# Mutating a minibinder against 3-oxoacyl-ACP synthase

The starting design is a 94-residue minibinder that sets its third and fourth helices against strands and loops of its target, 3-oxoacyl-ACP synthase from the Bacillus cereus group. All structures and outcomes here are computed predictions, untested by experiment.

Target sequence: MLEDQNKVNRPILTDDTKERIQRSLQQSLEYNEEVFLSYYRKGYLHHQYITVTSIDPGNKLIHCLDAFNTHTQLKFDELIDIK

Starting binder: SPKKEQIRKQLEGLSPKEMVETLKETKKGYPEKGLKGSDLIILFEEAASATRKELAKVKPSDSKEIAKLKQYIQELKEMFEEVEEEMEEAAANN

On helix 3, the binder's Glu45, Glu46, Ala48, Ser49 and Arg52 meet the target. From helix 4, Ile73, Lys77 and Phe80 gather around the target's Phe68. Each round mutates the best design so far, called the template.

## Round 1: S49R

The binder's Ser49 hydrogen-bonds to target Glu34 and touches Tyr49. Suppose S49R were introduced: what would happen to binding? It is predicted to weaken sharply. No reliable pose emerges, perhaps because arginine lacks room in this arrangement.

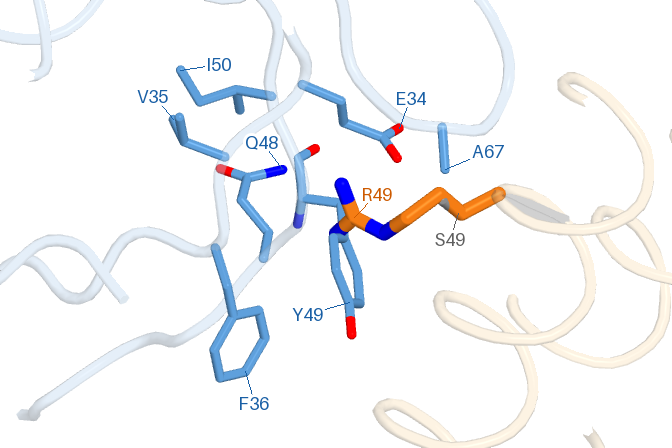
S49R laid onto the template's pose near target Glu34 and Tyr49, with the old side chain gray, the new one orange and target residues blue. Here and below, any dashes link polar atoms that lie close in one sampled model; the text counts only contacts that most of the models share.

## Round 2: K36S and S49R

Binder Lys36 sits in a loop with no steady target contact. How does K36S affect recognition when paired with S49R beside target Glu34? Predicted recognition suffers, and the pose stays uncertain. The drop is smaller than with S49R alone, which the contacts don't explain.

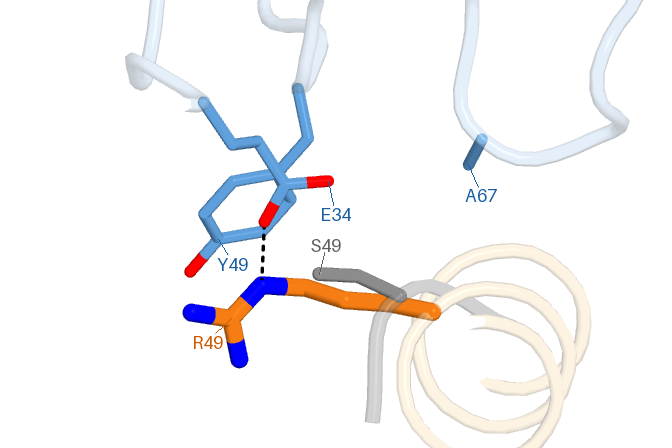
S49R with target Glu34, Tyr49 and Ala67.

## Round 3: A48E and K77L

Binder Ala48 rests against target Ala67 and Phe68, and binder Lys77 also meets Phe68. Do A48E and K77L help or hurt? They hurt badly in the prediction, leaving no dependable placement. Burying a charge against nonpolar residues could be costly, though either mutation may be responsible.

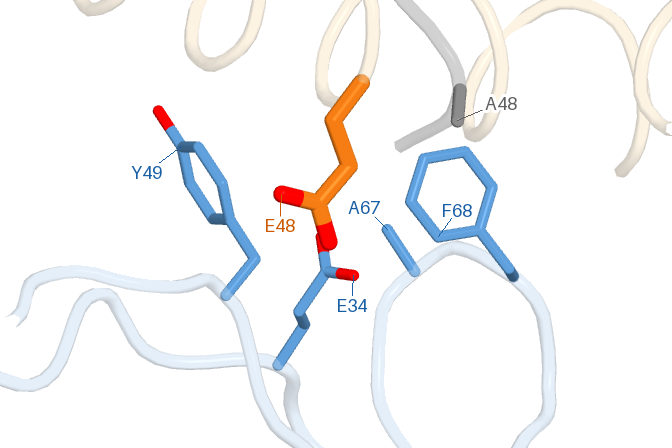
A48E laid onto the template's pose, near target Ala67 and Phe68.

## Round 4: E45Q and S61E

Binder Glu45 lies against target Gln48 and Phe68, while the binder's loop residue Ser61 has no lasting contact. E45Q with S61E: gain, loss, or wash? A large predicted gain, and this becomes the template.

The pose shifts, and Gln45 hydrogen-bonds to the backbone of target His47 and Tyr49. Binder Glu46 gains a hydrogen bond to target Tyr49, as does binder Arg52 to the backbone of target Ala67. Glutamine can both donate and accept hydrogen bonds, which plausibly suits an exposed strand backbone. Glu61 finds no steady partner, but the two mutations aren't tested separately.

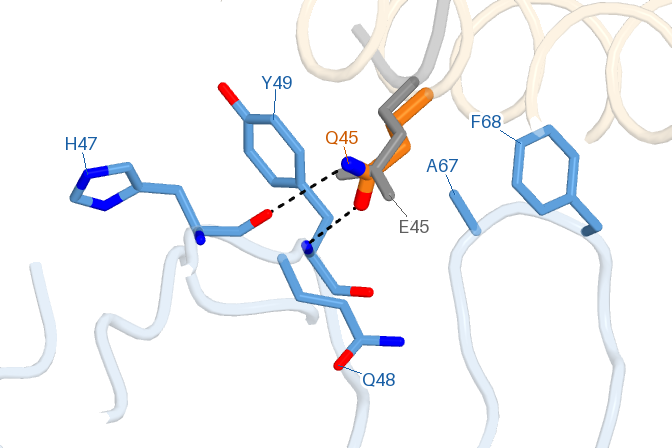
E45Q with target His47, Gln48 and Tyr49.

## Round 5: Q45V and F80I

Binder Gln45 holds that target backbone, and binder Phe80 leans on target Phe68. What would happen with Q45V and F80I? Binding would probably weaken greatly, and no convincing pose appears. Valine's side chain cannot hydrogen-bond, a likely cause, though F80I may contribute.

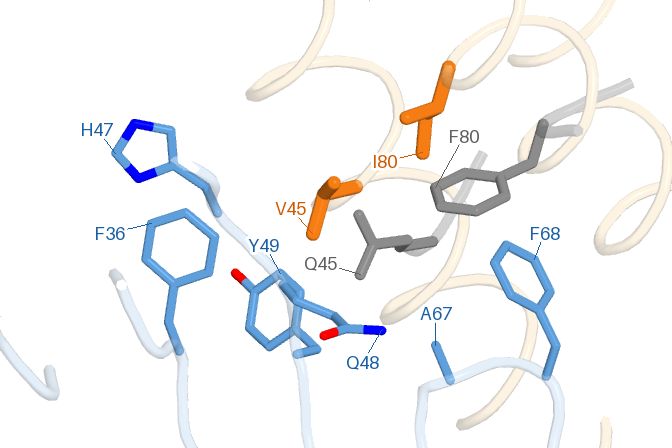
Q45V and F80I with target His47, Tyr49 and Phe68.

## Round 6: Q45Y

How does recognition respond if Q45Y alone replaces the amide bonded to target His47 and Tyr49? It suffers severely in the model, with no clear docking position. Tyrosine is probably too bulky and cannot reproduce the amide's bonding geometry.

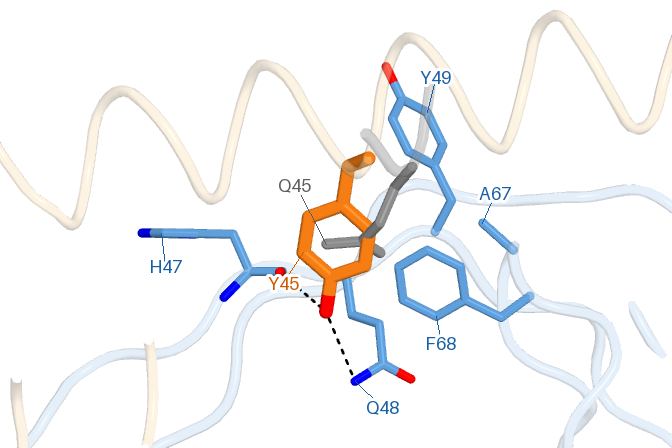
Q45Y with target His47, Gln48 and Tyr49.

## Round 7: S49R

In the current template, binder Ser49 still hydrogen-bonds to target Glu34. Does S49R help or hurt here? It helps predicted binding and is carried forward.

Arg49 forms a salt bridge with Glu34 and lies against target Tyr49. The pose shifts again: binder Glu46 leaves Tyr49, while binder Leu76, Lys77 and Phe80 reach target Phe68, Thr70 and Gln48, respectively. The same mutation fares badly in round 1, so the pose that comes with E45Q and S61E presumably lets arginine fit.

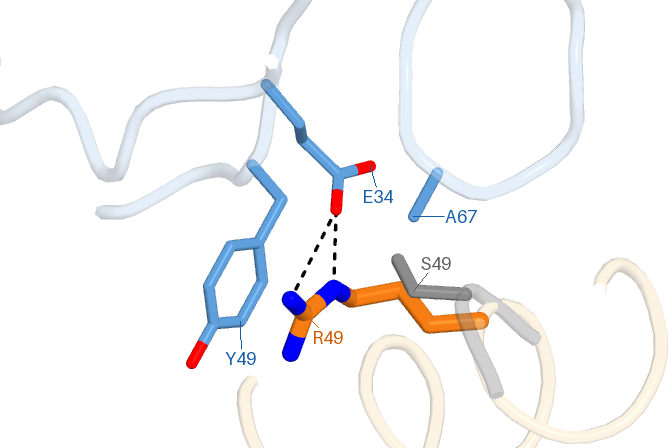
S49R beside target Glu34, Tyr49 and Ala67.

## Round 8: Q45T

Besides its backbone bonds, binder Gln45 touches target Gln48, Tyr49, Ala67 and Phe68. A quick check on Q45T: gain, loss, or wash? A heavy predicted loss. Threonine touches only Tyr49 and Ala67, and binder Leu76 slips off Phe68. Though polar, threonine seems too short to reach the backbone.

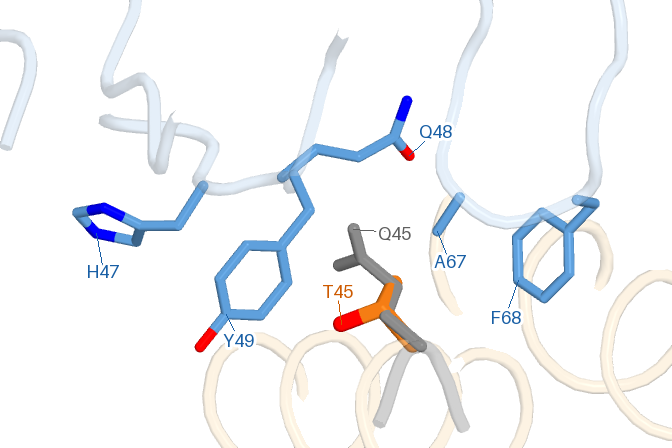
Q45T with target His47, Tyr49 and Ala67.

## Round 9: R52H and F80I

Binder Arg52 forms a salt bridge with target Glu34 and bonds to the Ala67 backbone, while binder Phe80 meets target Gln48 and Phe68. Suppose R52H and F80I were introduced: what then? Binding would likely be much weaker.

His52 only grazes the target's Ala67 to Asn69 loop, and Ile80 keeps just Phe68. Shorter and mostly neutral, histidine is probably a poor substitute beside Glu34, although its effect isn't isolated.

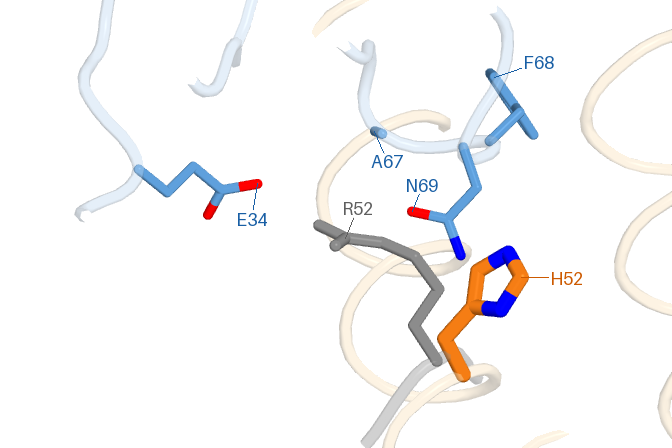
R52H with target Glu34, Ala67 and Asn69.

## Round 10: A48L and A90S

Binder Ala48 nestles against target Ala67 and Phe68, and Ala90 on helix 4 touches target Gln5. What do A48L and A90S do to recognition? Computed recognition falls steeply, with no trustworthy pose. Together with round 3, this suggests little room at position 48, though both variants carry a second mutation.

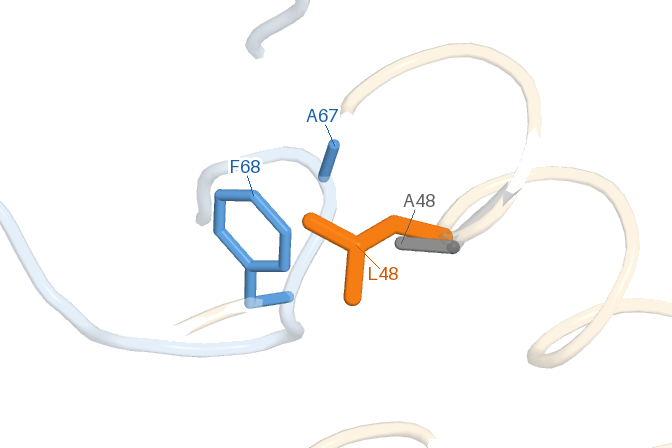
A48L laid onto the template's pose, beside target Ala67 and Phe68.

## Round 11: F80K

Binder Phe80 spans target Gln48 and Phe68. Does F80K help or hurt? Neither, by prediction, so the template stays. Lys80 keeps the Phe68 contact, perhaps through its long hydrocarbon stem. The Gln48 contact goes at little apparent cost, as does a salt bridge from binder Glu88 to target Lys42.

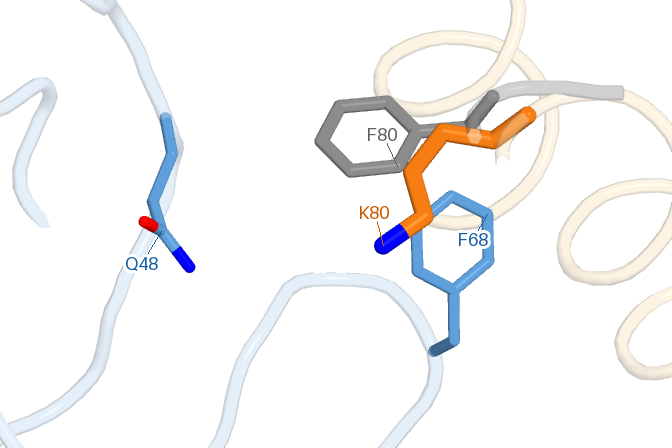
F80K with target Gln48 and Phe68.

## Round 12: E88D

On helix 4, binder Glu88 pairs with target Lys42 and touches Tyr44. Is E88D a gain, a loss, or a wash? A predicted gain, and it joins the template.

Asp88 keeps the salt bridge, settles against Lys42 and hydrogen-bonds to Tyr44. Binder Glu84 also gains a hydrogen bond to target His46. The shorter side chain appears to place the same charge more favorably.

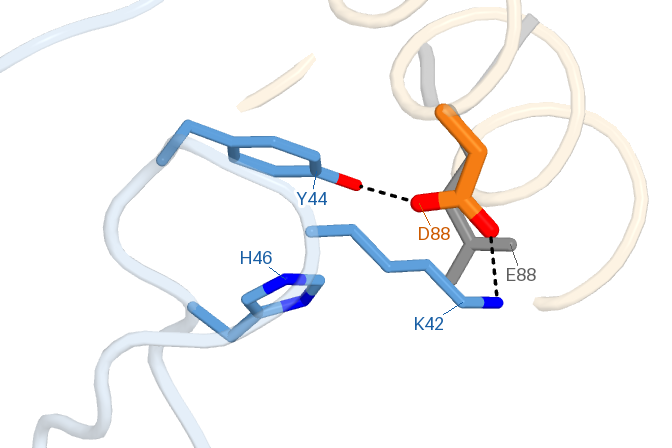
E88D with target Lys42, Tyr44 and His46.

## Round 13: F80A

What would happen if F80A removed the binder ring that covers target Gln48 and Phe68? Binding would probably weaken. Ala80 still touches Phe68, but farther along helix 4, Glu84 loses its bond to target His46 and Met87 leaves target Tyr44. Since lysine is tolerated, size may matter more here than aromaticity.

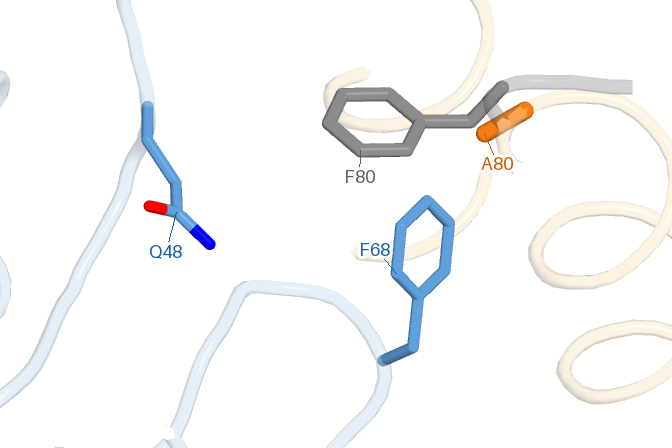
F80A with target Gln48 and Phe68.

## Round 14: E84M

Binder Glu84 hydrogen-bonds to target His46. How does E84M affect recognition? Modelled recognition suffers. Met84 merely brushes His46, and binder Lys36, Ile42 and Met87 lose contacts with target Asp4, Phe36 and Tyr44, respectively. The histidine seems to need a polar partner.

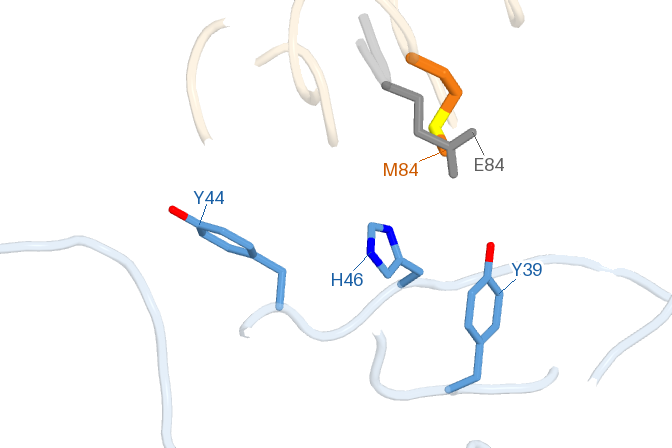
E84M with target Tyr39, Tyr44 and His46.

## Round 15: I73V and D88N

Binder Ile73 touches target Phe68, while binder Asp88 engages target Lys42 and Tyr44. Do I73V and D88N help or hurt? They hurt predicted binding a great deal. Val73 still reaches Phe68, but Asn88 has no steady contact, and binder Glu84 loses its bond to target His46. The missing charge is a plausible cause, though the smaller valine may share the blame.

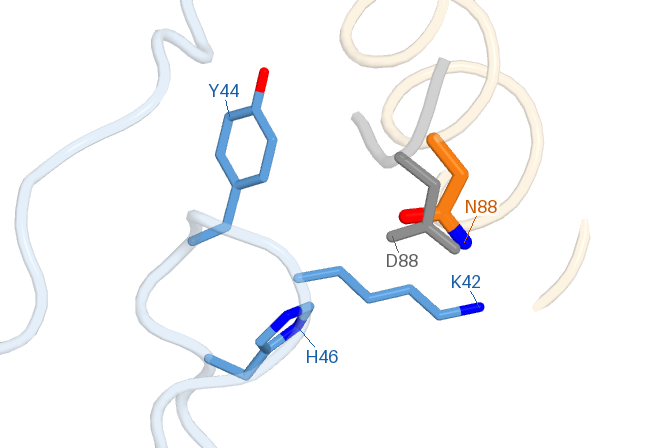
D88N with target Lys42, Tyr44 and His46.

## Round 16: K77M and D88S

Binder Lys77 lies along target Phe68 and hydrogen-bonds to Thr70, and binder Asp88 holds target Lys42 and Tyr44. K77M with D88S: gain, loss, or wash? A large computed loss. Met77 retains only Phe68, and Ser88 just skims Tyr44. Both mutations remove polar links, so either could account for it.

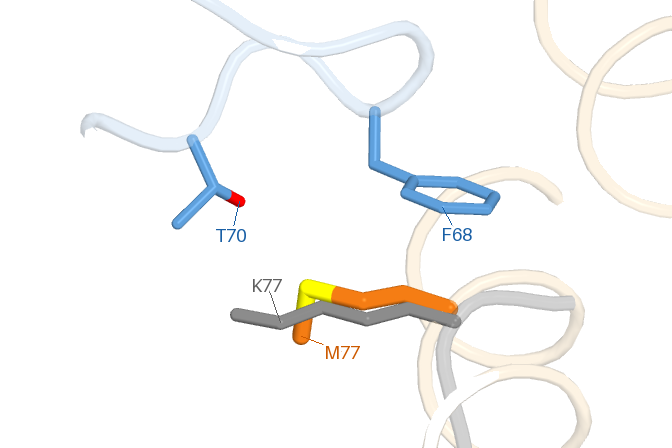
K77M with target Phe68 and Thr70.

## The design with E45Q, S49R, S61E and E88D

The best design is the one from round 12. It ranks far above the start, with a confidently predicted interface.

Final binder: SPKKEQIRKQLEGLSPKEMVETLKETKKGYPEKGLKGSDLIILFQEAARATRKELAKVKPEDSKEIAKLKQYIQELKEMFEEVEEEMDEAAANN

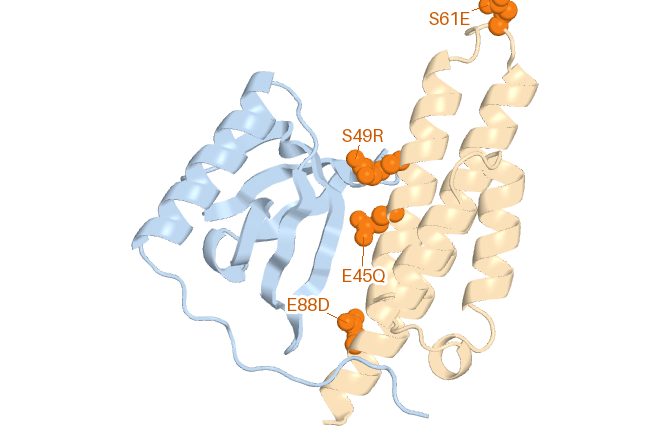
The whole final complex, with the target pale blue, the binder pale orange and side chains that differ from the start as orange spheres.

## What this target wants from a binder

On helix 3, the predictions favor glutamine at position 45, bonding to the backbone of target His47 and Tyr49. They also favor a small residue at 48 and arginines at 49 and 52 beside target Glu34. Arg49 depends on context, helping only once E45Q and S61E are present.

On helix 4, the favored design surrounds target Phe68 with Ile73, Leu76, Lys77 and a sizeable side chain at 80, either phenylalanine or lysine. Polar links complete the interface: binder Lys77 to target Thr70, Glu84 to target His46, and Asp88 to target Lys42 and Tyr44.

The predictions argue against replacing binder Gln45, shrinking position 80 to alanine or putting methionine at 84. With less certainty, because the evidence comes from paired mutations, they also discourage bulk or charge at 48, histidine at 52 and loss of the negative charge at 88.